Biochemist: The site on this Bradyrhizobium response regulator mixes greasy side chains with polar groups and exposed backbone. How can an antibody Fv cover the first while satisfying the second?

Target: MNEAIAVLVVDDDTSIQSIVEETLSDGGFSPTVASTGEEAAILLNANSYRAIVIDVAFGRDRVRGWSVARRARAFNPALPVIYITGGNADEWAVEGVPNSILLTKPFVPTQLVTVVSQLLNAGPGPIAPETAR

Starting heavy (HC) and light (LC) variable domains: VH: DVQLQESGPSLVKPSQTLSLTCSVTGDSISRGAWSWIRKFPGNRLEYMGYVLSARITYYNPSLKSRISITRDTSKNQYYLDLNSVTTEDTATYYCANGVIDYWGQGTLVTVSA VL: DIVLTQSPATLSVTPGNSVSLSCRASQSVGKFLHWYQQKSHESPRLLIKYASTLVSGIPSRFRGRGRGTRFRLSINSVETEDFGMYFCQQFKELPLTFGGGTKLEIK

The two are predicted to dock like this:
Amino acid sequence: MNEAIAVLVVDDDTSIQSIVEETLSDGGFSPTVASTGEEAAILLNANSYRAIVIDVAFGRDRVRGWSVARRARAFNPALPVIYITGGNADEWAVEGVPNSILLTKPFVPTQLVTVVSQLLNAGPGPIAPETAR
Amino acid sequence: DVQLQESGPSLVKPSQTLSLTCSVTGDSISRGAWSWIRKFPGNRLEYMGYVLSARITYYNPSLKSRISITRDTSKNQYYLDLNSVTTEDTATYYCANGVIDYWGQGTLVTVSA
Amino acid sequence: DIVLTQSPATLSVTPGNSVSLSCRASQSVGKFLHWYQQKSHESPRLLIKYASTLVSGIPSRFRGRGRGTRFRLSINSVETEDFGMYFCQQFKELPLTFGGGTKLEIK
Repeated sequence: MNEAIAVLVVDDDTSIQSIVEETLSDGGFSPTVASTGEEAAILLNANSYRAIVIDVAFGRDRVRGWSVARRARAFNPALPVIYITGGNADEWAVEGVPNSILLTKPFVPTQLVTVVSQLLNAGPGPIAPETAR
Repeated sequence: DVQLQESGPSLVKPSQTLSLTCSVTGDSISRGAWSWIRKFPGNRLEYMGYVLSARITYYNPSLKSRISITRDTSKNQYYLDLNSVTTEDTATYYCANGVIDYWGQGTLVTVSA
Repeated sequence: DIVLTQSPATLSVTPGNSVSLSCRASQSVGKFLHWYQQKSHESPRLLIKYASTLVSGIPSRFRGRGRGTRFRLSINSVETEDFGMYFCQQFKELPLTFGGGTKLEIK
């Protein structure tokens, strides 16, 4: 009914989908999986999500991963966005939405729960100081 | 072609703070997680924690009241501070990225009076 | 914390022979396990990722297998350059944990 925070997961790799879905469920979240950018758009239009996890390179068109996040942020500018990538780290600096997180593959599954929780609690921008030495 | 290089003192006195720097080339520390690991005499490895893009951190509960990991993206460096050290903190300290892909060469830190 | 137990602690082998090293997890880590090699005075070198995927540039005589709680690293026809420490590492959960290692030494 309530209690479980809805998270949209956008990834077409079924093994990654299963791991992420299981991990988020075990962490107390309510994940919904979209395998295409079109599915993600339909779900975003019909539902409110508290965070979105996007594999940047789902399908053949890496542009779709970036555009899904921008579309989601158009309706919720503060939406927490976590990108997952196997090889698109260079593009994240240019294409990633502000205050997003990039996790590189391989990643620790339980790390994802921690990151989502921290982003939901932190709000826009980091709270912890960036320390110069 | 990512390279990580630890720097800092090789000798620290008990009760002081151990402070190390990791300098990174070939990648930006704004991407992904950047970690510290240590190897004790006798070859036991301990994961200490990470700092992630947007300054999200994780610390091993075994160290959580003593450890701080911070970064300076303008210098492409990240840092370890370990407070209140004892001789049991003598170890080779490594910086590393990912889970784990690349390791630094390691720096031996001895805690001795 | 997930405890990784490696056996044997030391393995003596004549070059040319094959060996198998064991890593056992205290709870399931699925395929979220890496194997590393560390020679004296060197940093660890990633050999096998995801329990069974050989890292680019690592000789094909290295093979990893297993899932869940039981894992093995095999080296077919050990070469003199293979002597050193081998350890497993799980990345299913934080903190990351490492096995105690197996020392591969010349017989």

Structural biologist: The structures and the effects on binding are all computed, with nothing measured. Numbering is sequential along each chain, and residues without HC or LC belong to the target.

Biochemist: With the starting design as the reference, what does LC F91->V + LC E93->Y + LC L94->W do?

Structural biologist: It scores far below the reference and yields no reliable pose. LC F91 normally lies against P106 and LC E93 against T110, while LC L94 contacts V108 and Q111. Shrinking one side chain and enlarging its neighbours may spoil that fit.

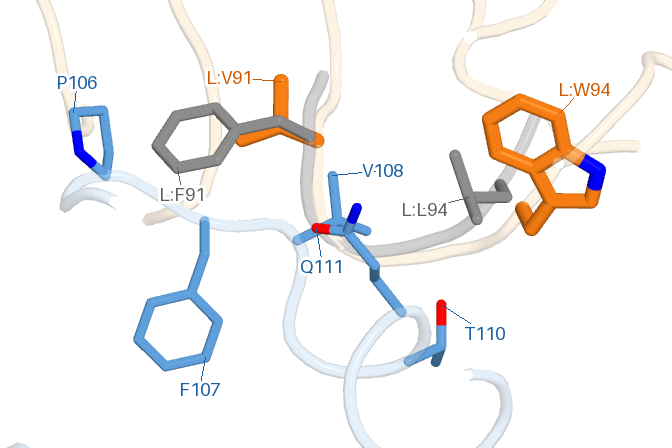
LC L94->W and LC F91->V are overlaid on the earlier pose near P106, V108 and Q111, with old side chains gray, new ones orange and target residues blue. Each close-up shows one of several predicted models, with close polar atoms joined by dashes; some don't hold up in repeat predictions, and the text doesn't count them.

Biochemist: And HC Y50->T + HC L52->V + LC F91->M?

Structural biologist: Predicted binding is sharply reduced, with no dependable complex. In the reference, HC Y50 covers Q111, HC L52 meets I101 and L103, and LC F91 meets P106. Smaller replacements may leave gaps.

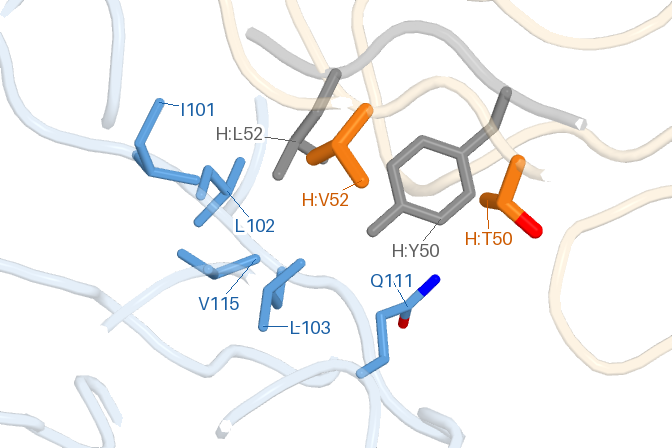
HC L52->V and HC Y50->T are shown near I101, L103 and Q111.

Biochemist: What about HC R31->G + HC I56->E + LC Y50->N?

Structural biologist: It underperforms badly in silico, and its placement is uncertain. The edits remove HC R31's salt bridge to D90 and LC Y50's ring beside P106. They also put a charge where HC I56 touches I101, Q118 and L119, a largely greasy patch that probably suits it poorly.

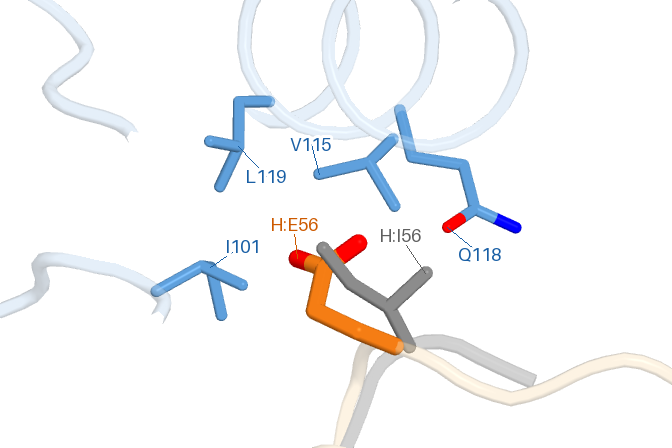
HC I56->E is shown beside I101, Q118 and L119.

Biochemist: How does HC R31->K + HC S53->T + LC F32->L fare?

Structural biologist: Predicted binding is essentially unchanged, so the reference stays. HC K31 keeps the D90 salt bridge but loses W92 and a hydrogen bond to A89's backbone. HC T53 only grazes the target, and LC L32 keeps P109 while losing I19. Similar chemistry seems sufficient here.

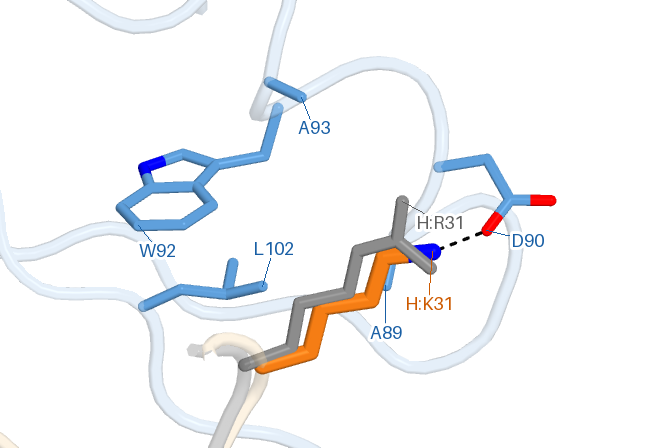
HC R31->K is shown with A89, D90, W92 and L102.

Biochemist: And HC A54->P alone?

Structural biologist: It is predicted to be harmless, but is not kept. Proline reaches E130, where alanine had no stable contact, while HC R31 loses touch with W92.

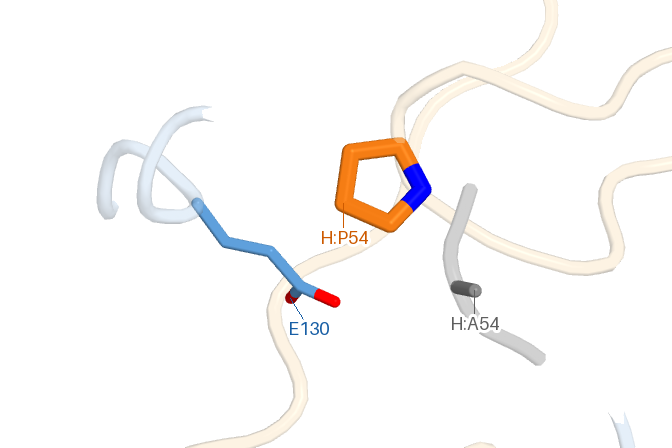
HC A54->P is shown near E130, with the old binder overlaid on the new pose.

Biochemist: What of HC R55->Y + LC K92->Y + LC E93->L?

Structural biologist: This variant scores far lower, without a credible pose. HC R55 and LC K92 only brush the target in the reference, and LC E93 rests on T110. The rings might crowd the interface, but those contacts leave the result unexplained.

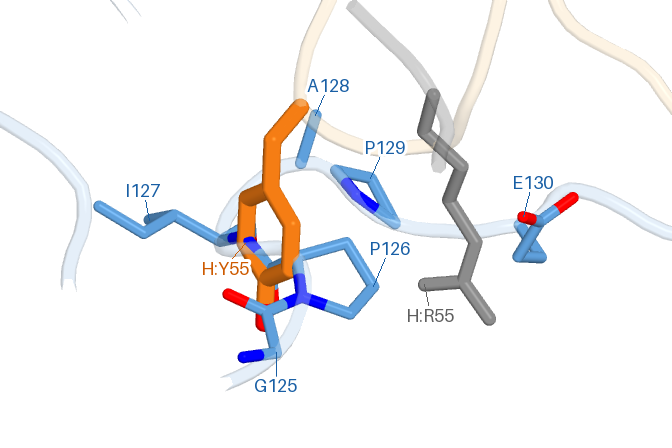
HC R55->Y is overlaid on the earlier pose near P126 and A128.

Biochemist: How about HC R31->Y + LC G30->Y + LC E93->S?

Structural biologist: It outperforms the reference in silico and replaces it. HC Y31 lies against A89, L102 and T104, giving up the D90 salt bridge. Where glycine had no lasting contact, LC Y30 covers I19 and hydrogen-bonds to E22, while LC S93 eases off T110. Tyrosine's ring and hydroxyl plausibly suit such mixed surfaces, though no edit is isolated.

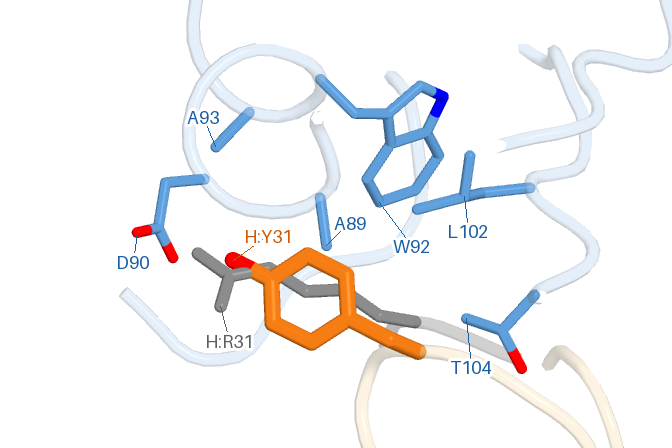
HC R31->Y is shown among A89, D90, L102 and T104.

Biochemist: From there, what does HC A54->P + HC G98->N + LC K31->F + LC K92->L do?

Structural biologist: Predicted binding is improved, and all four edits enter the reference. HC N98 hydrogen-bonds to T104 and to backbone at T104 and P106. LC F31 gains S15, I16 and I19, while LC L92 settles against P109 with a backbone bond to T110. HC P54 loses alanine's backbone bond to E130. Burying greasy surface and pairing polar groups probably outweigh that loss.

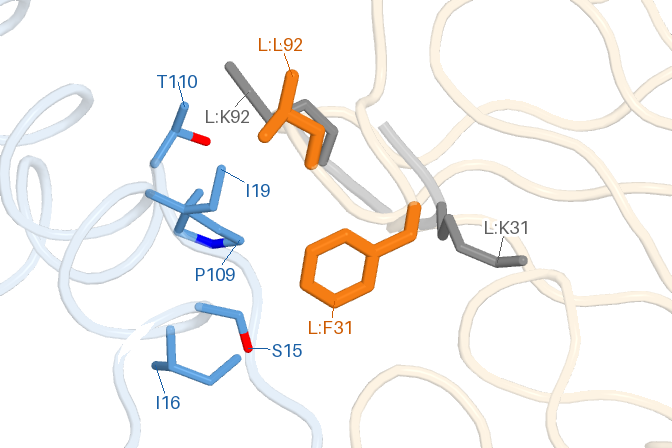
LC K92->L and LC K31->F are shown with S15, I16, I19, P109 and T110.

Biochemist: And HC Y31->T + HC R55->V + LC F32->L + LC L92->M?

Structural biologist: It scores about level, leaving the reference in place. HC T31 trades T104 for W92, and HC V55 touches A128 instead of I127. LC L32 loses I19 while LC M92 picks it up, perhaps compensating.

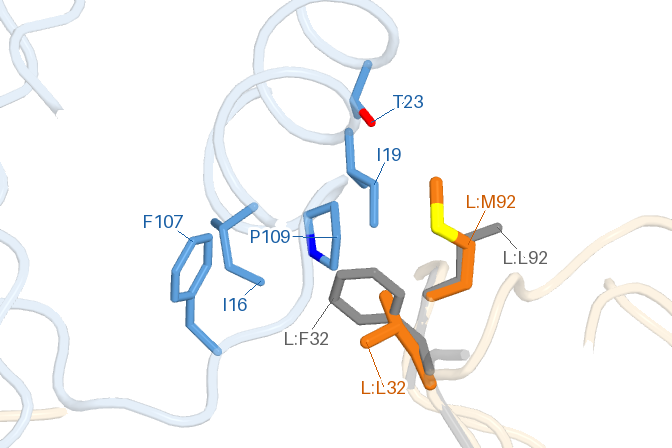
LC L92->M and LC F32->L are shown near I19 and P109.

Biochemist: What happens with HC Y50->K + HC I56->M + LC Y30->T + LC L92->M?

Structural biologist: The set is predicted to be very harmful, and no trustworthy pose emerges. LC M92 was tolerated in the previous variant, so suspicion falls on removing HC Y50's ring from Q111, LC Y30's from I19 and E22, or HC I56's branched side chain from Q118 and L119.

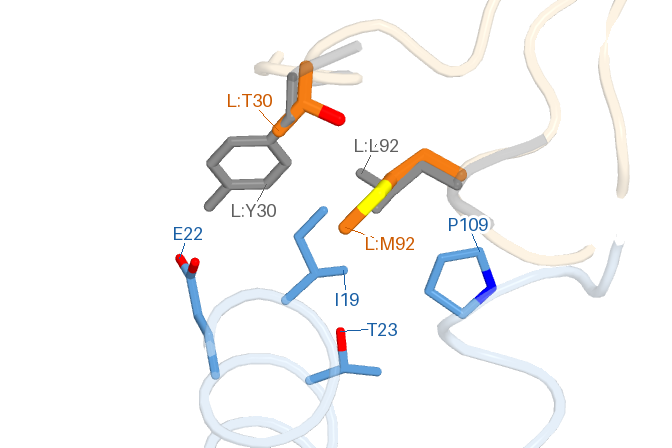
LC L92->M and LC Y30->T are shown near I19, E22 and P109.

Biochemist: And with HC S53->Q + HC R55->N + HC I56->H + LC F91->K?

Structural biologist: It falls far below the reference in silico, with no convincing arrangement. Polar groups replace HC I56 beside L119 and LC F91 beside P106, and burying them could be costly. HC R55's contact with I127 is also at stake.

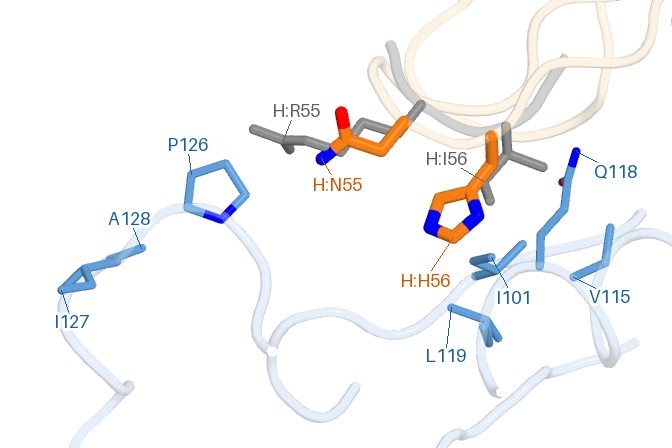
HC I56->H and HC R55->N are shown near Q118, L119 and I127.

Biochemist: What about HC Y31->F + HC S53->G + HC T57->P + LC S93->G?

Structural biologist: Predicted binding is reduced, so it is dropped. HC F31 swaps T104 for W92, HC G53 loses a faint touch on I101, and HC P57 keeps the backbone bond to Q118. LC G93 still skims V108 and T110. These small shifts don't explain the decline, though glycines might loosen the loops.

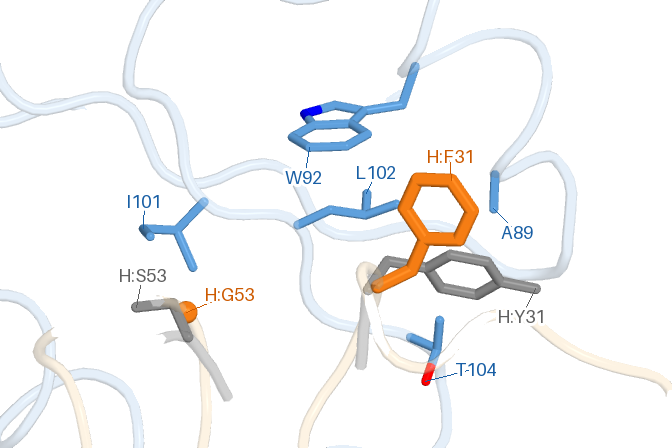
HC Y31->F and HC S53->G are shown with W92, I101 and T104.

Biochemist: How does LC L96->E do?

Structural biologist: It scores much like the reference and is not adopted. Glutamate touches V108 as leucine did, perhaps through its methylenes. Elsewhere, HC Y31 gains W92 and HC N98 hydrogen-bonds to Q111.

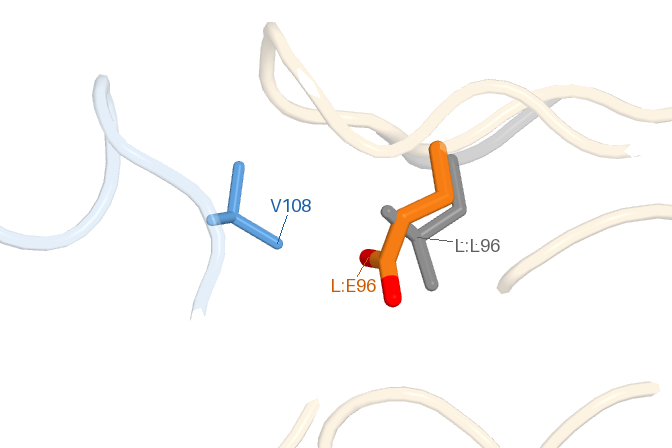
LC L96->E is shown beside V108.

Biochemist: And HC A33->T?

Structural biologist: This edit is predicted to be helpful and is kept. Alanine hardly reaches Q111, whereas threonine hydrogen-bonds to it, probably by placing a hydroxyl near the amide. HC Y31 also gains W92, and HC R71 packs against E130 again.

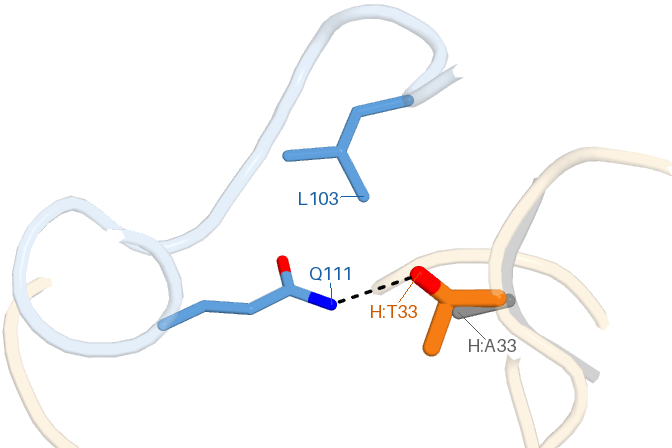
HC A33->T is shown with L103 and Q111.

Biochemist: Which design comes out best overall?

Structural biologist: That last variant, which scores far above the start with a confidently predicted interface. It carries HC R31->Y + HC A33->T + HC A54->P + HC G98->N + LC G30->Y + LC K31->F + LC K92->L + LC E93->S.

Final sequences: VH: DVQLQESGPSLVKPSQTLSLTCSVTGDSISYGTWSWIRKFPGNRLEYMGYVLSPRITYYNPSLKSRISITRDTSKNQYYLDLNSVTTEDTATYYCANNVIDYWGQGTLVTVSA VL: DIVLTQSPATLSVTPGNSVSLSCRASQSVYFFLHWYQQKSHESPRLLIKYASTLVSGIPSRFRGRGRGTRFRLSINSVETEDFGMYFCQQFLSLPLTFGGGTKLEIK

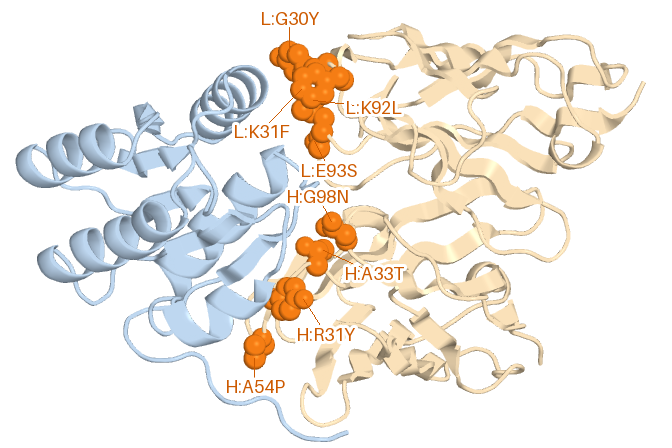
The final complex shows the target in pale blue, the binder in pale orange and the changed side chains as orange spheres.

Biochemist: So what does this target want from a binder?

Structural biologist: The predictions favor hydrophobic cover with well-placed hydrogen bonds. That means aromatics at LC 30 and LC 31 around I19, leucine or methionine at LC 92 against P109, and small polar side chains at HC 33 for Q111 and HC 98 for T104 and nearby backbone. Of these, only HC T33 shows its benefit alone. HC 31 accepts varied chemistry, and LC 96 tolerates glutamate.

They also favor keeping the rings of HC Y50 on Q111 and of LC Y50 and LC F91 on P106, along with the branched HC L52, HC I56 and LC L94 against L103, L119 and V108, respectively. Avoid shrinking, enlarging or adding charge to this core: every variant that alters it scores far lower, although always with other edits present.